Designing a minibinder against the Obg domain of GTPase Obg

The target was the Obg domain of GTPase Obg from Prochlorococcus marinus.

Target sequence: MQFIDQANIILKAGKGGNGIVSFRREKFVPAGGPSGGNGGKGGSIILVADNNLQTLLDFKFNREIFAKDGFKGGPNKRSGASGENTILKVPCGTEVRDVHTGIILGDLTIDKQSLTIAHGGRGGHGNAYYLSNQNRAPESFTEGQEGEIWEVQLELKLL

Starting binder sequence: SRMERRLRGLQRTAAALKPKMSGIVQRLLAQMLQMLQEKADAGDVKEFNRLAKYAAKRLRQVAKQ

Folding the sequences together gives this model.
Amino acid sequence: MQFIDQANIILKAGKGGNGIVSFRREKFVPAGGPSGGNGGKGGSIILVADNNLQTLLDFKFNREIFAKDGFKGGPNKRSGASGENTILKVPCGTEVRDVHTGIILGDLTIDKQSLTIAHGGRGGHGNAYYLSNQNRAPESFTEGQEGEIWEVQLELKLL
Amino acid sequence: SRMERRLRGLQRTAAALKPKMSGIVQRLLAQMLQMLQEKADAGDVKEFNRLAKYAAKRLRQVAKQ
């Protein structure tokens, strides 16, 4: 087994889910109000220190890490579910640097310490969000936002 | 100078977008703006342009969130 103390990885958080356009349908009411819900937040990428790990070997061959996208909004103002976060376990003593600038983004020194590096994208708005006095039957929605993308160097610091 | 004018533009954009930033992005951009000032003071056009392009890319990503 090799000891690996540095690894470069790309972290791609999930996209937010789209909002939707929906209207309530009621018996004997020709036009219901807007009811489209917002999309869910995209999943984030979270580093967690684990004192049972001693090497960054897991990242030698798995250099792109993704979190899941959020889900579309639903009818009746239901928000879409959030995308699942991705947990990356690293040894205690792992430092995280942005490769483009060399700036330290964080340092994971204590067992079970967590650091969210790449935040998932915000969900889009459904048409219910756009209800106003000037637009009582909005047909607008927005797409979910892209999640953060980071290219980082993980470095295990020896005590 | 041309580098200082661009740096002030990036500073204004970062200030306007600060409410949308995560703590990590806020700290990254604060340090990048400091590095950009240092490169401008030193006349290091190549490194200034590289860092300014990356800062602008980060700010565009924040603006979309």

All structures here were modeled, and every effect on binding was predicted from them rather than measured.

Trial 1. According to the prediction, p.Leu28Val made the binder no better or worse at holding the target. Leu28, in helix 2, had rested against target Asp98, Ile103 and Trp150, and the shorter valine no longer reached Asp98. New hydrogen bonds, from binder Ser22 to target Glu148 and from the binder's Gln65 backbone to target Gln145, may have compensated. The change was not kept.

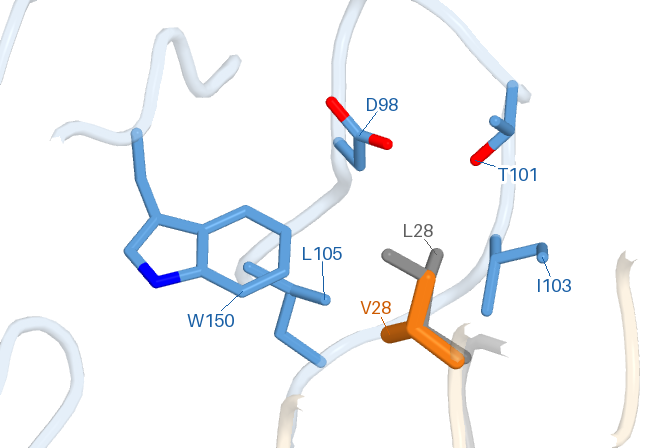
The p.Leu28Val change near target Asp98, Ile103 and Trp150, with the old side chain gray, the new one orange and target residues blue. Throughout, dashed lines are the polar contacts of just the one model drawn; the text counts only contacts that most of the models share.

Trial 2. The binder with p.Leu28Met and p.Gln65Ser was predicted to underperform the parent sequence, which was retained. Met28 traded target Asp98 for Leu105, while binder Arg27 lost its hydrogen bond to the Leu105 backbone. The terminal residue 65 only grazed the target in either form. Neither change could be blamed individually.

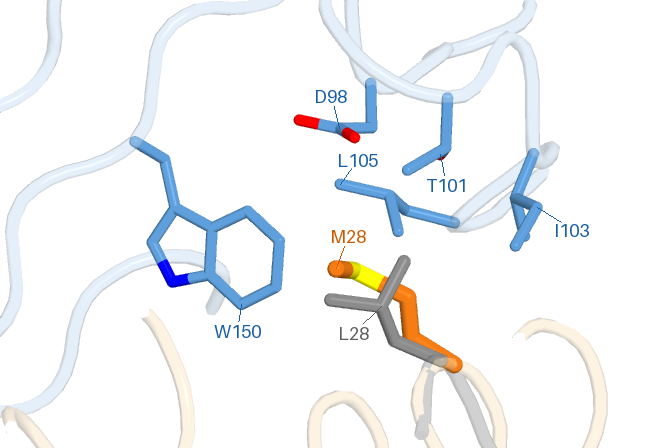
The p.Leu28Met change near target Ile103, Leu105 and Trp150.

Trial 3. Under p.Arg50Leu, modeled binding was worse, and the change was dropped. Arg50, in helix 3, had donated a hydrogen bond to the backbone of target His100. Leucine, shorter and nonpolar, made no lasting contact. That bond probably mattered, since a new one between binder Ser22 and target Glu148 did not make up the loss.

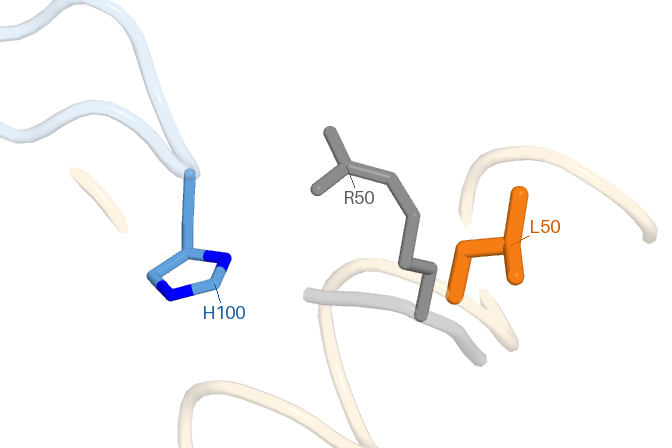
The p.Arg50Leu change near target His100.

Trial 4. When p.Ile24Met and p.Met32Phe were introduced into helix 2, predicted binding was greatly weakened, and both were discarded. Ile24 had lain on a hydrophobic patch of target Leu105, Leu115, Ile117 and Trp150; methionine kept all but Leu115. Phe32 still touched target Thr101. A poor fit of either side chain was possible, but the contacts did not settle the cause.

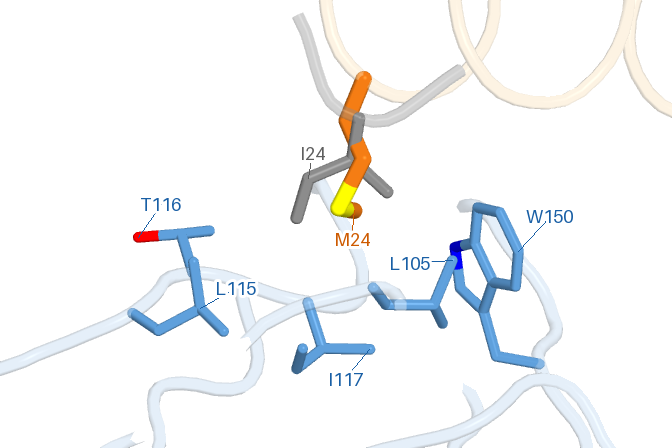
The p.Ile24Met change near target Leu105, Leu115, Ile117 and Trp150.

Trial 5. In the model, p.Met32Leu made the binder better at holding the target. Both side chains leaned on target Thr101, so no new partner explained the gain. Leucine, being less flexible, may have been easier to settle against that loop. Leu32 entered the parent sequence.

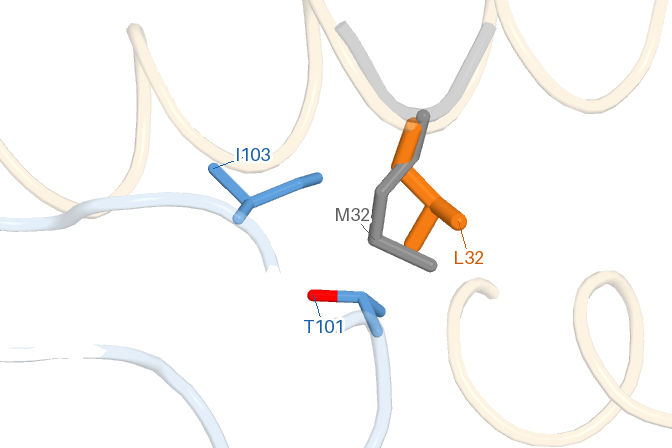
The p.Met32Leu change near target Thr101 and Ile103.

Trial 6. The binder with p.Arg27Met and p.Gln65Tyr roughly matched the parent sequence in predicted binding. In helix 2, Met27 replaced a hydrogen bond to the target's Leu105 backbone with nonpolar contact to the same residue. Tyr65 lay against target Glu148 and bonded through its backbone to Gln145. Gains and losses may have canceled, and neither change was kept.

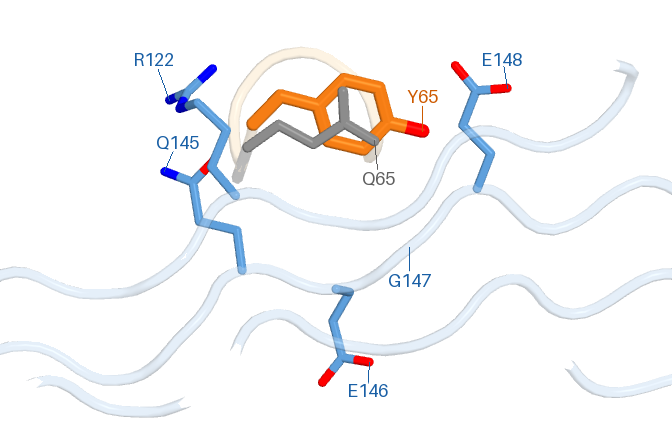
The p.Gln65Tyr change near target Gln145 and Glu148.

Trial 7. Under p.Arg58Gln, computed binding was essentially unaffected. Arg58, in helix 3, had hydrogen-bonded to the backbone of target Ile149 and lain against Trp150. Glutamine maintained neither contact, which suggested that they were dispensable in this setting. The parent sequence kept Arg58.

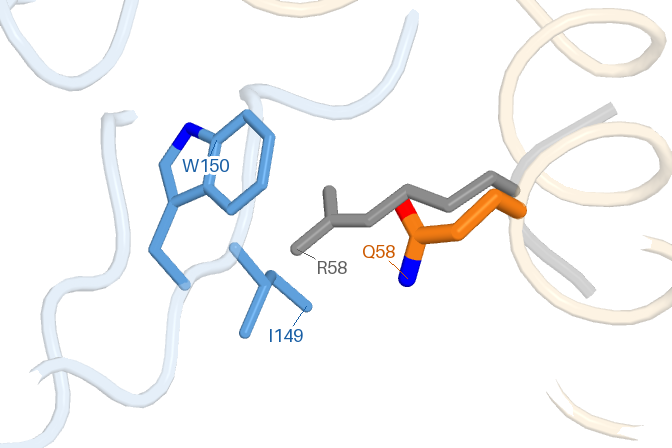
The p.Arg58Gln change near target Ile149 and Trp150.

Trial 8. When p.Val25Arg and p.Met35Tyr were introduced into helix 2, modeled binding fell sharply, and the pair was set aside. Arg25 formed a salt bridge with target Glu148 but gave up valine's contact with Trp150. Tyr35 stayed on target Ile103, while binder Ile24 lost touch with target Ile117. The larger side chains may have unseated the helix, outweighing the favorable charge pair.

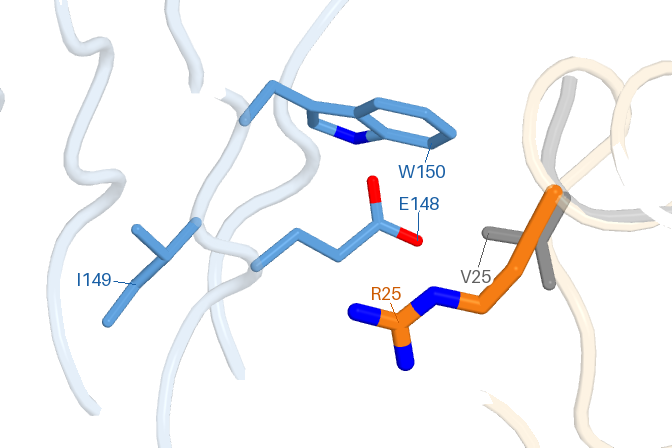
The p.Val25Arg change near target Glu148 and Trp150.

Trial 9. According to the prediction, p.Leu32Tyr with p.Arg58Lys made the binder much worse at holding the target, and neither was adopted. The complex could not be modeled reliably, so the fate of the contacts with target Thr101, Ile149 and Trp150 was unknown. Because position 58 had tolerated glutamine, the bulky ring at position 32 was the likelier cause.

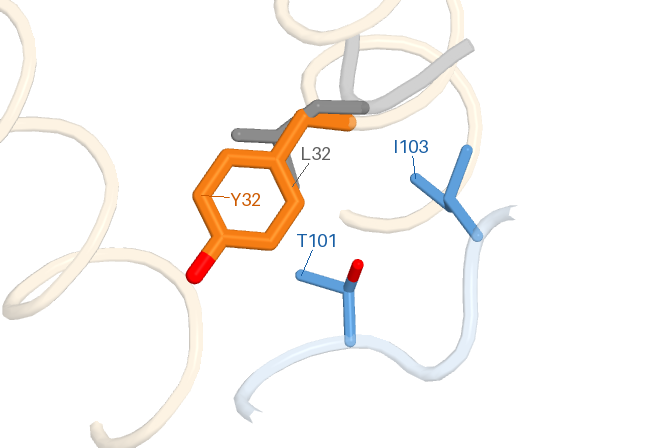
The p.Leu32Tyr change near target Thr101 and Ile103.

Trial 10. The binder with p.Leu51His was expected to bind less well than the parent sequence, so leucine stayed. Leu51, in helix 3, had only brushed target His100 and Thr101, and histidine made no persistent contact. So small a loss explained little; the more polar ring may have disturbed the binder's own packing.

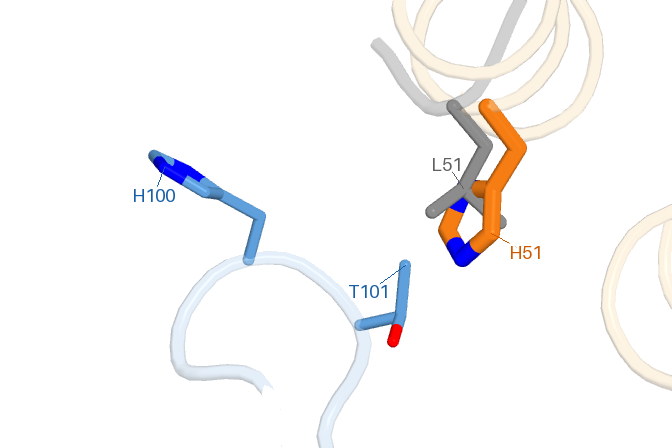
The p.Leu51His change near target His100 and Thr101.

Trial 11. Under p.Ile24Phe, predicted binding was far worse, and the change was rejected. Phenylalanine still met target Leu105, Ile117 and Trp150, but not Leu115. Since it stayed hydrophobic, the likely difficulty was shape, with a broad, rigid ring fitting poorly where a branched aliphatic chain had sat.

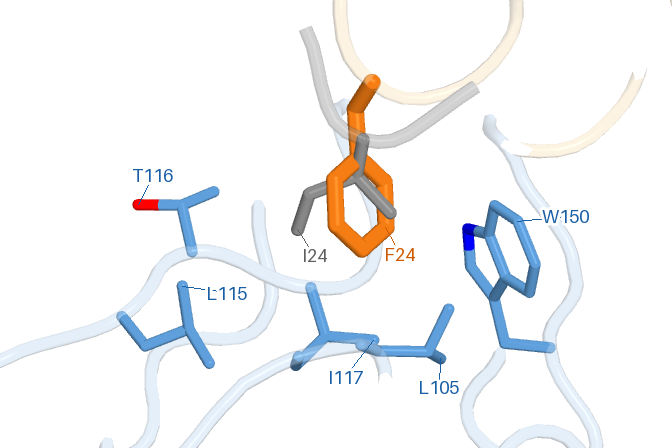
The p.Ile24Phe change near target Leu105, Leu115, Ile117 and Trp150.

Trial 12. When p.Val25Thr and p.Arg58Lys were introduced, modeled binding improved, and both joined the parent sequence. Threonine, about the size of valine, exchanged contact with target Trp150 for a hydrogen bond to Glu148. Lys58 preserved arginine's contacts with target Ile149 and Trp150. The new hydroxyl was a plausible source of the gain, although it was not tested alone.

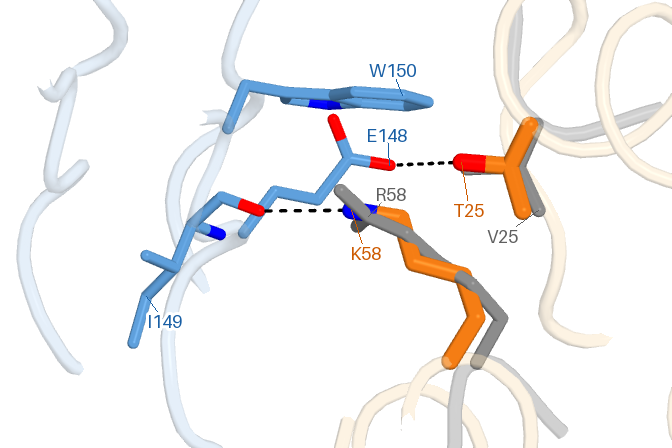
The p.Val25Thr and p.Arg58Lys changes near target Glu148, Ile149 and Trp150.

Trial 13. In the model, p.Tyr54Gln with p.Lys58Trp left the binder far less able to hold the target, and the parent sequence stood. No trustworthy binding arrangement emerged. Tyr54, in helix 3, had hydrogen-bonded to target Asp98 and rested on Asp98, His100 and Thr101. Removing its ring, crowding target Trp150 with a tryptophan at position 58, or both could have been responsible.

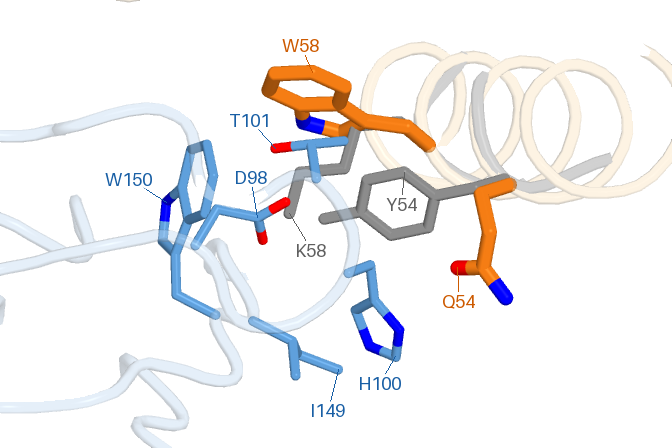
The p.Tyr54Gln and p.Lys58Trp changes laid onto the earlier design's pose, near target Asp98, His100, Thr101, Ile149 and Trp150.

Trial 14. The binder with p.Lys18Arg was predicted to bind about as well as the parent sequence. Neither side chain at this helix 1 position engaged the target consistently, and the positive charge was conserved, so there was little reason for a difference. Lys18 remained.

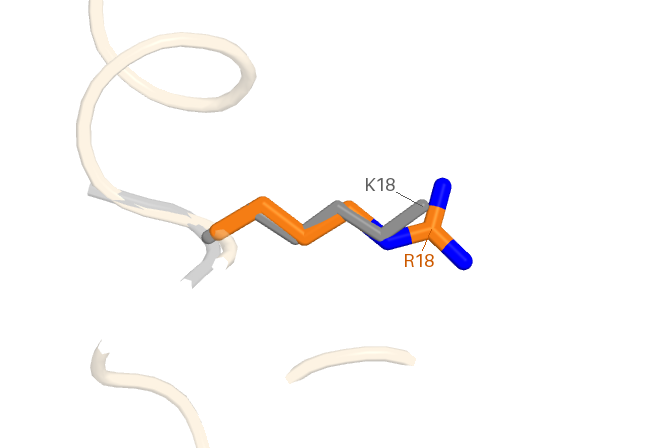
The p.Lys18Arg change, with no target residue close enough to be drawn.

Trial 15. Under p.Ile24Leu, computed binding was about the same, and isoleucine was retained. Binder Lys64 gained contact with target Glu146, while binder Leu28 lost target Leu105. Like methionine and phenylalanine, Leu24 missed target Leu115, so that loss alone could not explain their poorer results. Size and branching seemed more important.

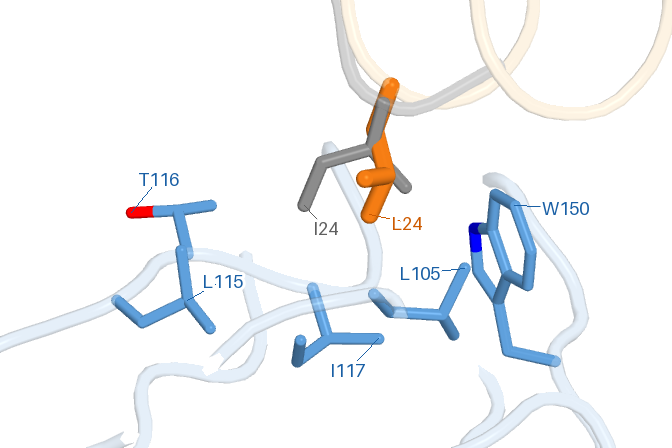
The p.Ile24Leu change near target Leu105, Leu115, Ile117 and Trp150.

Trial 16. When p.Lys58Ala and p.Gln65Leu were introduced, predicted binding dropped steeply, and neither was kept. Ala58 no longer reached target Ile149 or Trp150. Leu65 left target Glu148 and formed a backbone hydrogen bond to Gln145. Glutamine at position 58 had shed the same contacts without apparent cost, so their loss was not a sufficient explanation.

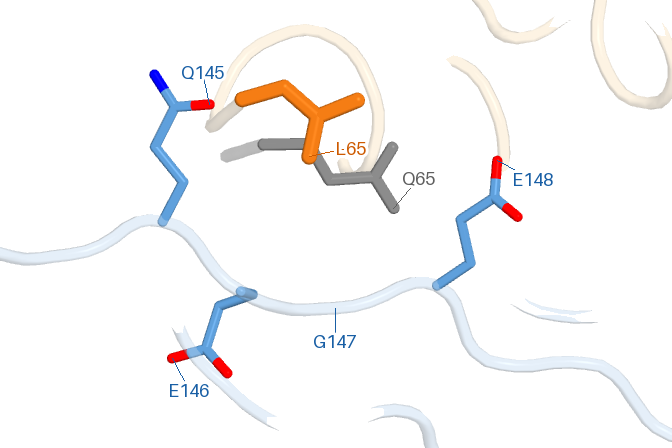
The p.Gln65Leu change near target Gln145 and Glu148.

Trial 17. According to the prediction, p.Leu28Phe with p.Leu29Phe made the binder better at holding the target, and both were carried forward. Phe28 kept target Asp98, Ile103, Leu105 and Trp150 and added Thr101, suggesting that its ring filled this broad site more fully. Phe29 made no stable target contact but could have acted within the binder. Binder Lys64 and Gln65 gained contacts with the target's Glu146–Gly147 loop, whereas binder Ile24 and Leu32 lost target Trp150 and Thr101, respectively. The credit could not be divided between the changes.

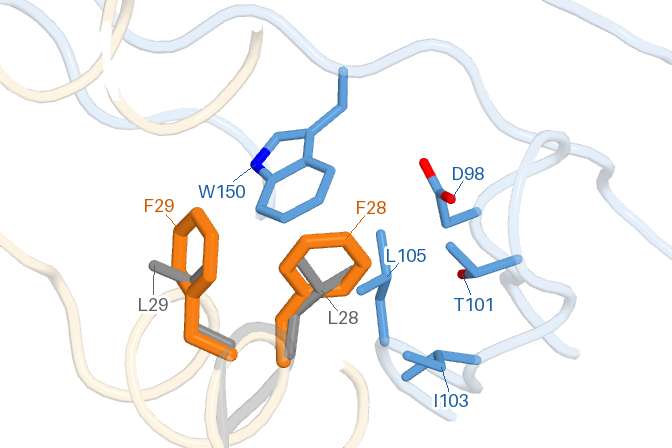
The p.Leu28Phe and p.Leu29Phe changes near target Asp98, Thr101, Ile103, Leu105 and Trp150.

The best design combined p.Val25Thr, p.Leu28Phe, p.Leu29Phe, p.Met32Leu and p.Arg58Lys. It was predicted to bind far better than the starting binder, with a confidently modeled interface.

Final binder sequence: SRMERRLRGLQRTAAALKPKMSGITQRFFAQLLQMLQEKADAGDVKEFNRLAKYAAKKLRQVAKQ

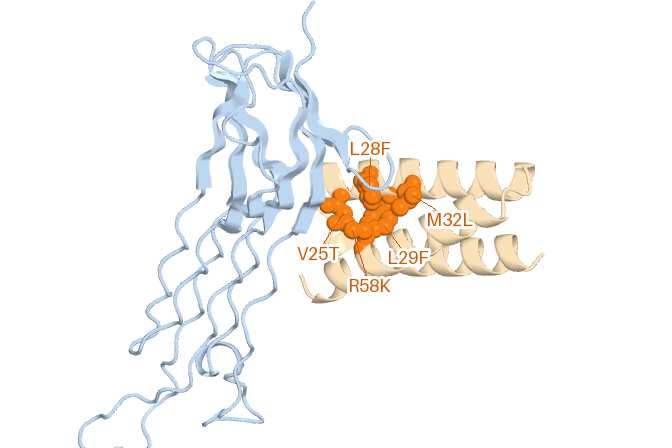
The final complex, with the target pale blue, the binder pale orange and side chains that differ from the start as orange spheres.

Overall, the predictions favored a hydrophobic face on helix 2 surrounded by polar contacts. Binder position 24 suited isoleucine or leucine against target Leu105 and Ile117. Position 28 accommodated phenylalanine, introduced alongside Phe29, between target Ile103, Leu105 and Trp150. Leucine was preferred at position 32, and binder Gln31 and Met35 covered target Ile103.

Around this core, the models favored a small hydroxyl-bearing residue at binder position 25 facing target Glu148, and arginine at 50 reaching the target's His100 backbone. The best design also retained Tyr54 against target Asp98, Lys58 beside target Ile149 and Trp150, and a tail lying along target Glu146 to Glu148.

The clearest changes to avoid were phenylalanine at binder position 24, leucine at 50 and histidine at 51. Aromatic residues at 32, methionine at 24, arginine at 25, tyrosine at 35, glutamine at 54, alanine or tryptophan at 58 and leucine at 65 also warranted caution, although their large predicted losses came only in paired changes.